A tryptophan lies at one edge of the binding site on the Burkholderia phosphopantetheine binding protein, the target here. Beside it runs a largely nonpolar patch, bordered by acidic side chains. The binder is a helical miniprotein of 87 residues.

Target sequence: MSQPVSEPTRVLDPASAHSASIELWLIERIACYLQRAPHEIRPDTPLDEIGLDSVYALTLCGEIEEVLHLTVEPTIAWDYPTVAEIARELDARLAQRSAQGEAHAQ

Starting binder sequence: SLNLSEAQIRKLVSDFIKNIQPLDDEDRKYKALYAAAGGKSEELAAKIKSVTDQQKAVVRAFWSIFRQMPPAKQQRVIDLYREFLAQ

The two are predicted to dock like this:
């Protein structure tokens, strides 16, 4: 059993999320979907080469929306085909939201 | 939220798989051919774009229903998809 840390690895806090923490979270989710060890998921490898299919890509989008409270296009894994690219894009959107305040169009 | 019945969820998943799997197969095939052509075939590039545009359309249609579902039903969709792939 892994030692518990003060920050759970499966919970991502959108107020403090950044590219590296988003990458780790994405890797854990994808490893779970594919039943692989997290170290098998490299952030720079195309997701289709890792074996992420269209349904798991949509599952990931749903989790991104739920956890980060971002509206993302369901095509995000086609538009940003690696973990690193998705993480950078999500980091940028979170930074933009913070700069504009939390009163985003809801 | 959209509260689909079990039969509706099963049809949703079955239809999505039927629509998306041939496109995923074509994408893989054309990308392999494109790489074998040295990444220089405008005809293969156009076929890849056409296939990925169709993939995106299928994905968007599915997402418009999926995102309206309550979390328990969303999880049911995921579970059924995994069952389908395990066969």
């Amino acid at each position: 059993m892994s030692q518990p840390v003060s920050e759970p690895t499966r919970v991502l806090d959108p107020a403090s999320a950044h590219s590296a923490s988003i990458e780790l979270w994405l890797i854990e989710r994808i490893a779970c979907y594919l039943q692989r060890a997290p170290h098998e998921i490299r952030p720079d490898t195309p997701l289709d080469e890792i074996g992420l299919d269209s349904v798991y890509a949509l599952t990931l989008c749903g989790e991104i929306e739920e956890v980060l409270h971002l509206t993302v296009e369901p095509t995000i894994a086609w538009d940003y085909p690696t973990v690193a690219e998705i993480a950078r894009e999500l980091d940028a959107r979170l930074a933009q939201r913070s700069a504009q305040g939390e009163a985003h169009a809801q | 939220s959209l509260n689909l019945s079990e039969a509706q969820i099963r049809k949703l998943v079955s239809d999505f798989i039927k629509n998306i799997q041939p496109l995923d197969d074509e994408d893989r095939k054309y990308k392999a051919l494109y790489a074998a052509a040295g990444g220089k075939s405008e005809e293969l590039a156009a076929k890849i774009k056409s296939v990925t545009d169709q993939q995106k359309a299928v994905v968007r249609a599915f997402w418009s229903i999926f995102r309206q579902m309550p979390p328990a039903k969303q999880q049911r969709v995921i579970d059924l998809y995994r069952e389908f792939l395990a066969q």

In the starting complex, binder helix 1 lies against target D48, S54, V55 and L58. Helix 2 covers the surface from target L58 to P74 and W78, and helix 3 meets target D53, V55 and Y56.

All structures and changes in binding described here are computed predictions, and none has been checked by experiment. Each step makes substitutions in the binder and is compared with the parent sequence, the best design up to that point.

## Step 1: I78H

Binder I78, on helix 3, only grazes target T59. Replacing it with histidine is predicted to be harmless but brings no gain, so the parent sequence stays. H78 rests against target V55, a contact that apparently adds little.

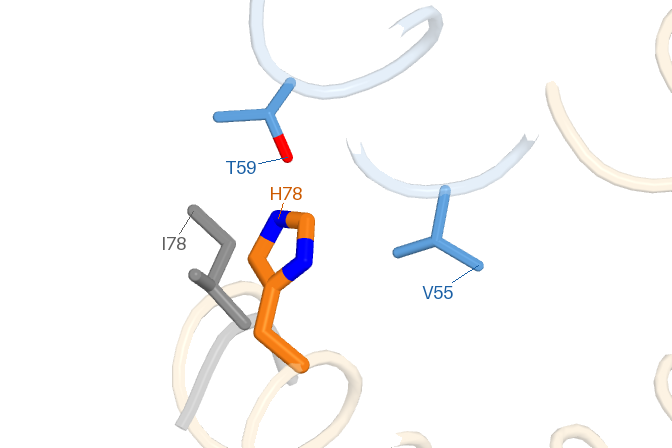
I78H beside target V55 and T59, with the old side chain in gray, the new one in orange and target residues in blue. Here and below, any dashes link polar atoms that lie close in one sampled model; the text follows the consensus of the predictions, so the two can differ.

## Step 2: I78F

The same isoleucine, with its light touch on target T59, now becomes phenylalanine. This is predicted to boost binding, and I78F enters the parent sequence. The ring packs against target T59, while binder R82 loses its hydrogen bond to target Y56. The larger nonpolar side chain probably fills space that isoleucine leaves open.

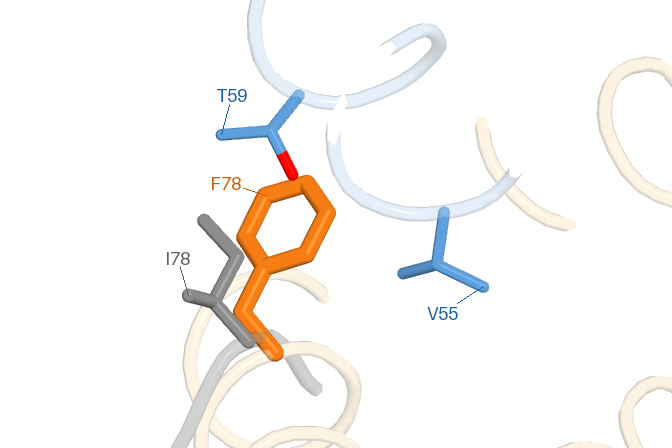
I78F with target V55 and T59.

## Step 3: R10K

Binder R10, on helix 1, has no lasting contact with the target. Lysine here is predicted to be neutral and is not kept. It makes no steady contact either, so exchanging one positive residue for another presumably leaves the interface alone.

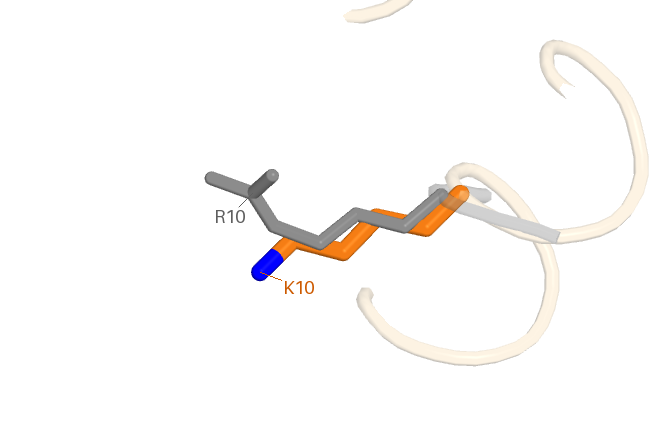
R10K, with no target residue near enough to draw.

## Step 4: T52F and K56T

On helix 2, binder T52 brushes target W78, while binder K56 lies against target T75 and W78 and forms a salt bridge with target D79. Substituting both is predicted to be very damaging, and the pair is dropped.

The variant cannot be placed reliably on the target, so its contacts are unknown. Threonine may be too short to replace lysine's packing and lacks its charge, or phenylalanine may crowd the tryptophan. The two effects cannot be separated.

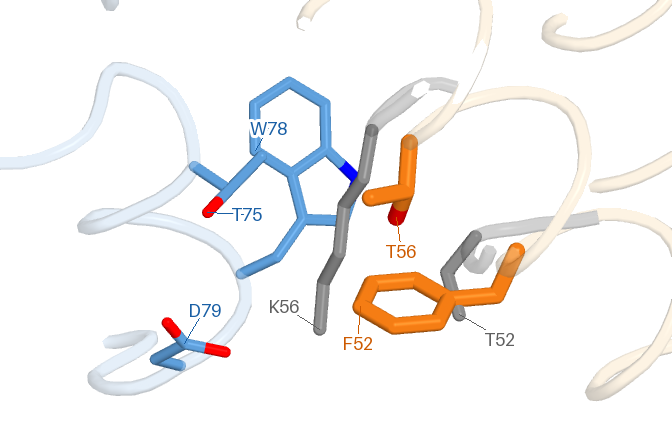
K56T and T52F with target T75, W78 and D79.

## Step 5: K31L and W63K

Binder K31, on helix 1, pairs with target D48, and binder W63, on helix 2, sits against target L58, C61 and P74. The double substitution gives a large predicted loss and is discarded. No dependable bound arrangement emerges. Putting a charge on a nonpolar patch is a plausible cause, but the salt bridge is removed at the same time.

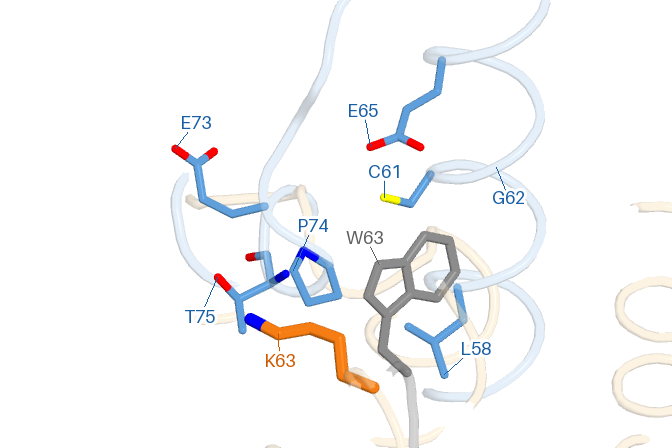
W63K, laid onto the parent's pose, with target L58, C61, G62, E65 and P74.

## Step 6: V59E

Binder V59, on helix 2, nestles among target L58, P74 and W78. Glutamate in its place is predicted to diminish binding sharply, so valine stays. The variant's position on the target is uncertain. Most likely a carboxylate pays heavily for shedding water among these nonpolar neighbours, with no positive partner to compensate.

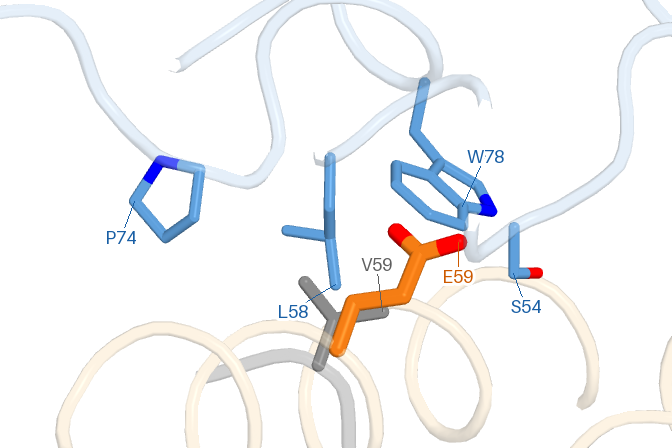
V59E, laid onto the parent's pose, with target S54, L58, P74 and W78.

## Step 7: R67N

Binder R67, on helix 2, forms a salt bridge with target E65 in the starting complex, though in the present parent it only skims target E65 and T71. Asparagine is predicted to be harmful and is not adopted. N67 holds no steady contact, which suggests that arginine's reach and charge are useful near the glutamate even when the pairing is loose.

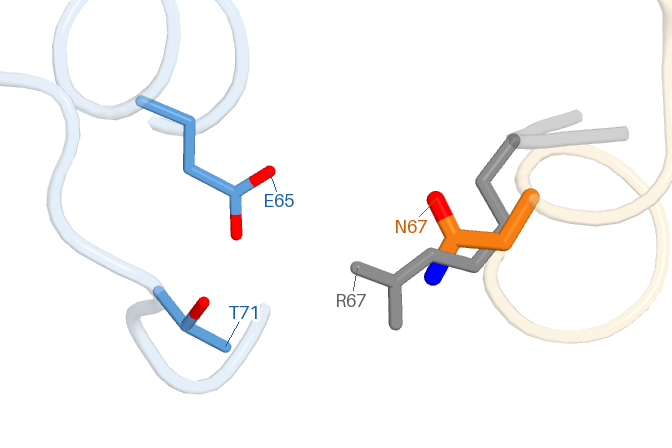
R67N with target E65 and T71.

## Step 8: D24N

Binder D24, on helix 1, hydrogen bonds to target S54. Changing its acid to an amide brings a predicted loss, and aspartate remains. N24 has no stable contact with the target. The cost may come from giving up an interaction and getting nothing in exchange, which need not mean that the charge itself is required.

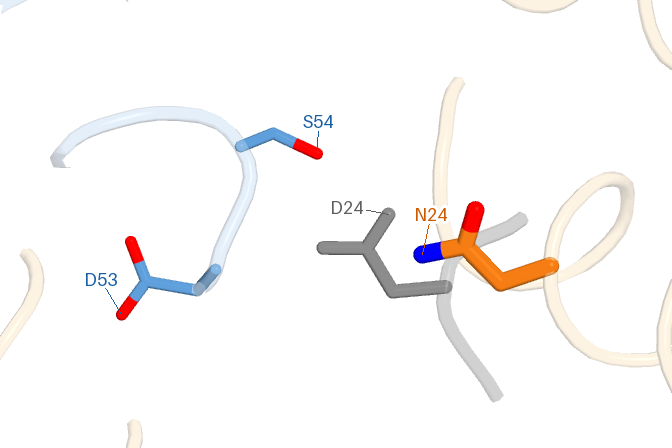
D24N with target D53 and S54.

## Step 9: R82M and L85I

On helix 3, binder R82 just reaches target Y56, and binder L85 packs against that ring. Together the substitutions are predicted to be advantageous, and both join the parent sequence.

M82 and I85 each touch target Y56 only lightly, and binder F16 loses its packing on target V55. These contacts do not explain the gain, and neither substitution can be credited alone.

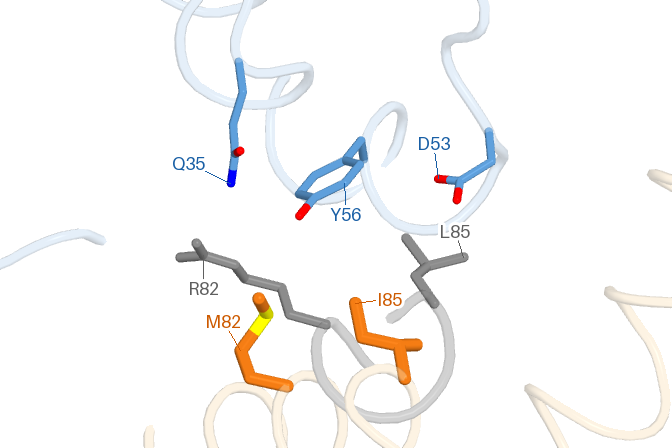
L85I and R82M with target Q35, D53 and Y56.

## Step 10: W63F

Binder W63, set against target L58, C61 and P74, is exchanged for a smaller aromatic residue. The result is a large predicted loss, so tryptophan is retained. F63 still meets target L58 and P74, but contacts target E65 in place of C61. A single ring apparently cannot cover this surface as the broader indole does.

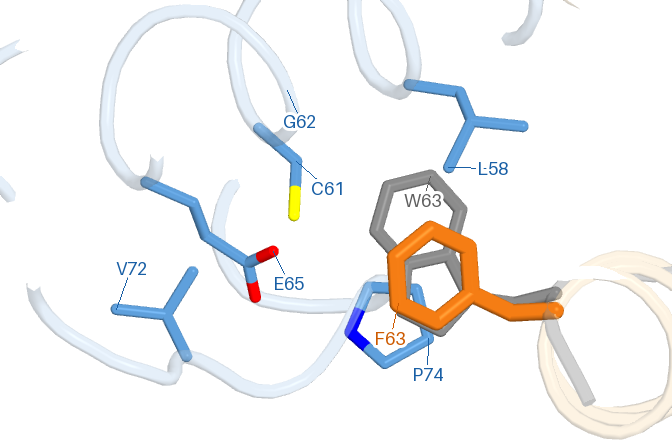
W63F with target L58, C61, G62, E65, V72 and P74.

## Step 11: R67Y and F78M

In this parent, binder R67 forms a salt bridge with target E65, and binder F78 rests on target T59. Replacing both is predicted to be severely harmful, and neither change is kept. No trustworthy complex is obtained. Losing the positive charge, losing the ring on helix 3, or both could be responsible.

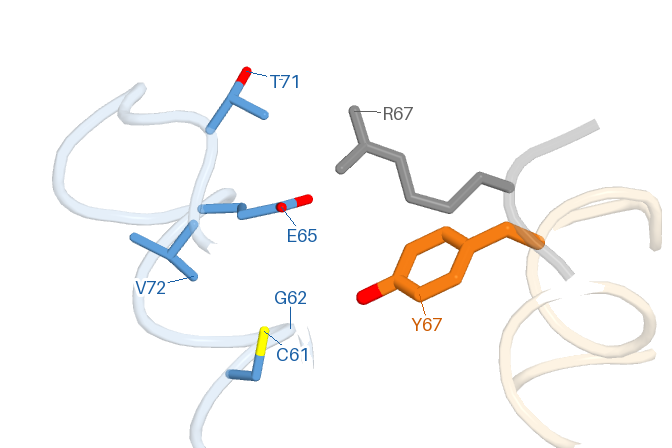
R67Y with target C61, G62, E65, T71 and V72.

## Step 12: W63L

Leucine now replaces binder W63 at its contact with target L58, C61 and P74. This is predicted to diminish binding greatly, and the parent sequence is unchanged. The variant has no well-defined placement. Read alongside W63F, it suggests that being hydrophobic is not enough here, and that size and shape matter too.

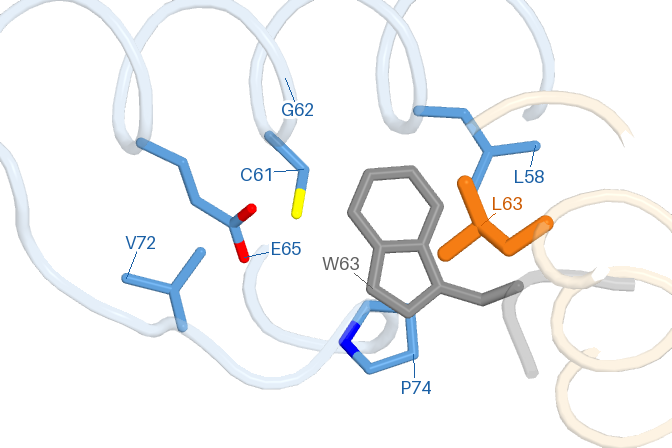
W63L with target L58, C61, G62, E65, V72 and P74.

## Step 13: F66R

Binder F66, on helix 2, makes no consistent contact with the target. Arginine here is predicted to boost binding strongly, and F66R is carried forward.

R66 forms a salt bridge with target E65. Elsewhere, binder D24 gains packing on target D53, binder Q75 hydrogen bonds to target E66, and binder F78 settles against target G62. Binder D27 is no longer close to the like charge of target D48, although binder K56 loses its salt bridge to target D79. The new charge pair probably helps both directly and by subtly reseating the binder.

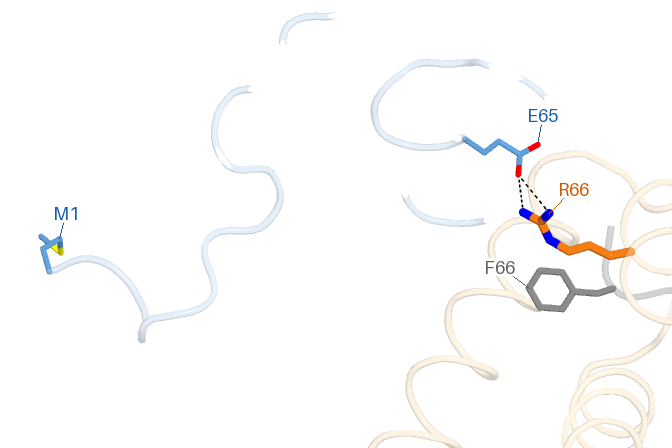
F66R with target M1 and E65.

## Step 14: R28P

Binder R28, within helix 1, makes only glancing contact with target D53. Proline is predicted to be very damaging and is rejected. The binder can no longer be positioned with confidence. With so little contact to lose, the likely cause is the backbone: proline lacks the amide hydrogen that a helix needs, and may distort this one.

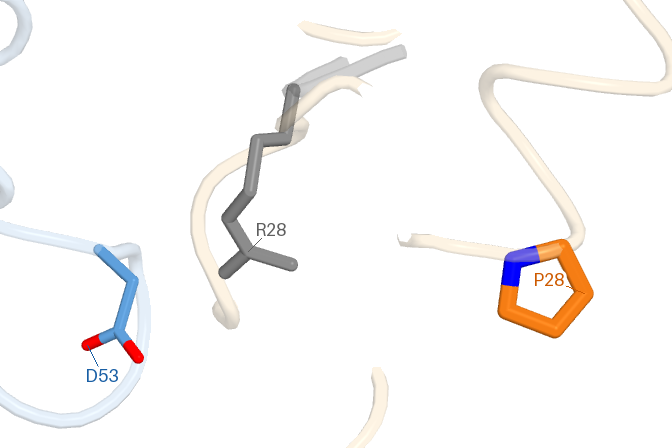
R28P, laid onto the parent's pose, with target D53.

## Step 15: K31Y

Binder K31, the salt-bridge partner of target D48, becomes tyrosine. The substitution is predicted to be tolerated, with no advantage, so lysine stays. Y31 leans on target E49 instead. Either the salt bridge contributes little, or the new packing makes up for it.

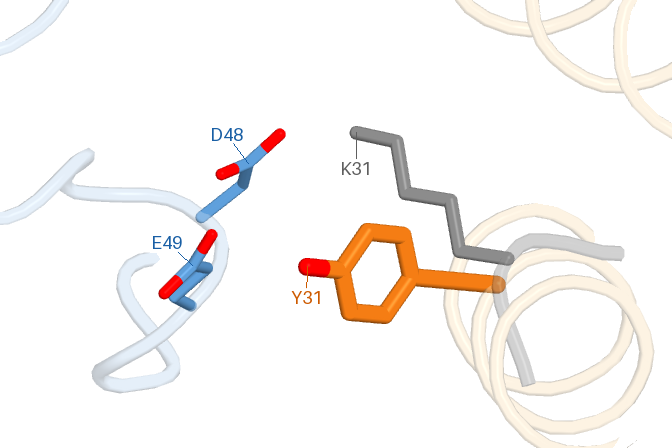
K31Y with target D48 and E49.

## Step 16: A32K and Q55M

Binder A32, on helix 1, has no regular target contact. Binder Q55, on helix 2, hydrogen bonds to target S54 and W78 and also packs against that tryptophan. The pair of substitutions is predicted to be harmless, without displacing the parent sequence.

K32 finds no steady partner, while M55 keeps the packing on target W78 without the hydrogen bonds. Those bonds therefore seem dispensable, at least in this combination.

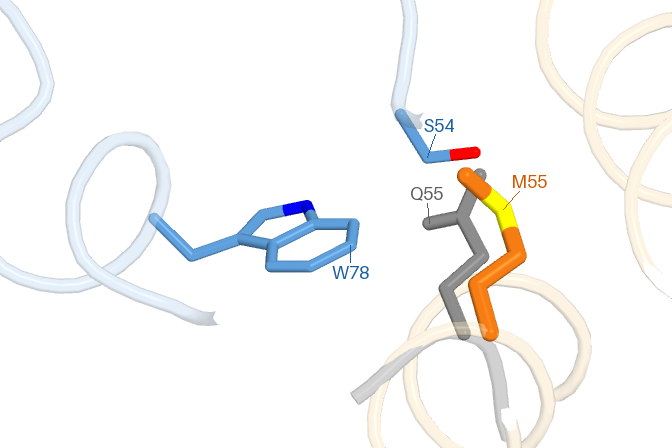
Q55M with target S54 and W78.

## Step 17: F62M and W63Y

These neighbours on binder helix 2 both touch target L58, and W63 also covers target C61, G62 and P74. Changing them together produces a large predicted loss, so both original residues stay.

M62 still meets target L58. Y63 packs against target L58, C61, E65 and P74, and hydrogen bonds to target E65 and the backbone of G62. However, binder Q75 and F78 lose their contacts with target E66, and binder D24 its packing on target D53. Binder D27 again approaches target D48, and binder K56 regains its bridge to target D79.

This reverses several shifts seen with F66R, so the new hydrogen bonds may come at the price of a poorer overall fit. Earlier steps point toward W63Y, but F62M may contribute.

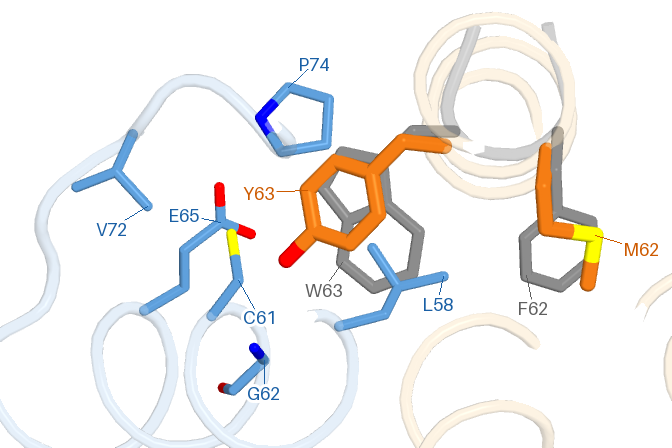
W63Y and F62M with target L58, C61, G62, E65, V72 and P74.

## Step 18: I20E and M82R

Binder I20, on helix 1, rests on target S54, and binder M82 now lies against target T59. The two substitutions are predicted to be tolerated, leaving binding about level, and are not carried forward.

E20 hydrogen bonds to target S54. R82 keeps the packing on target T59 and adds a salt bridge to target E66, while binder F78 gains contact with target E63. The new polar interactions may only repay the cost of drawing charged groups out of water.

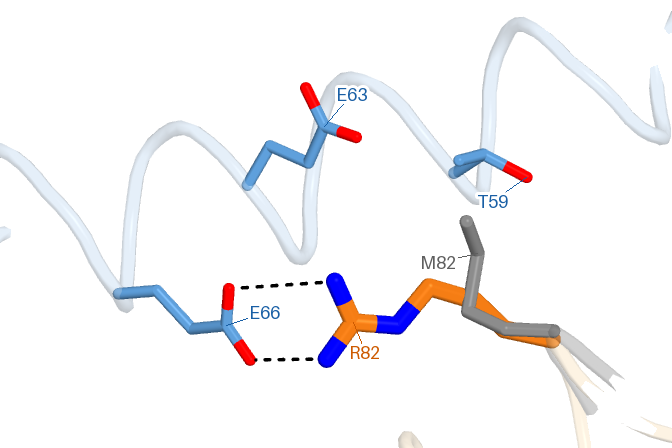
M82R with target T59, E63 and E66.

## Step 19: D24L

Binder D24 packs against target D53 and S54 and hydrogen bonds to the serine's side chain and backbone, but sits near the negative charge of D53. Leucine is predicted to be harmless, though no improvement, and is not adopted.

L24 packs against target D53 and V55. Binder I20 shifts from target S54 to V55, and binder V59 loses its packing on target W78. Nonpolar contact and relief of repulsion plausibly offset the lost hydrogen bonds, whereas asparagine supplies no replacement contact.

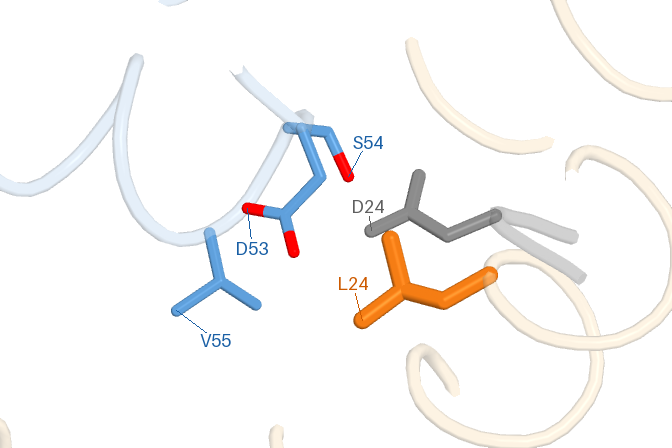
D24L with target D53, S54 and V55.

## The best design and what the target favors

The best design is the parent sequence from step 13, carrying F66R, I78F, R82M and L85I. It represents a large predicted gain over the start.

Final binder sequence: SLNLSEAQIRKLVSDFIKNIQPLDDEDRKYKALYAAAGGKSEELAAKIKSVTDQQKAVVRAFWSIRRQMPPAKQQRVFDLYMEFIAQ

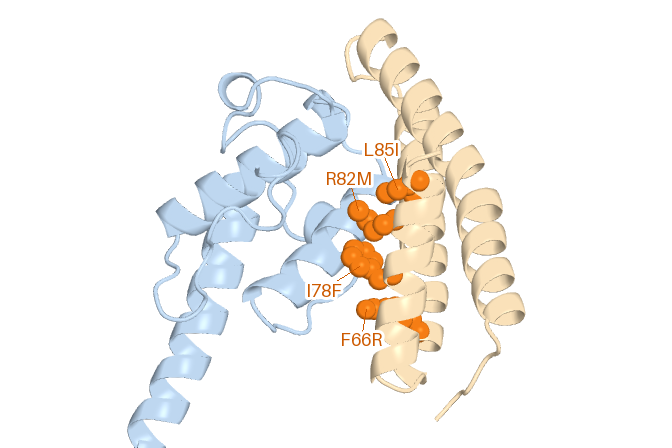
The final complex, with the target in pale blue, the binder in pale orange and the side chains that differ from the start as orange spheres.

The predictions favor a nonpolar centre on binder helix 2, with tryptophan at 63 over target L58, C61, G62 and P74, and valine at 59 beside target P74 and W78. Next to this centre, they favor long positive side chains at binder 66 and 67, facing target E65. On helix 3 they prefer phenylalanine at 78, along with methionine at 82 and isoleucine at 85 as a pair. In the final complex these three cover target V55, T59, G62 and E66.

The edges appear more forgiving. Binder position 24 accepts aspartate or leucine, both of which stay in contact with the target, but fares worse with asparagine. Position 31 accepts lysine or tyrosine, and the paired changes involving 20, 55 and 82 make little predicted difference.

The predictions argue against replacing binder W63, placing an acid at 59, trading R67 for a short neutral residue, putting proline within helix 1, or combining T52F with K56T. Extra hydrogen bonds and salt bridges do not reliably bring a predicted gain, and are best sought where they leave the nonpolar centre intact.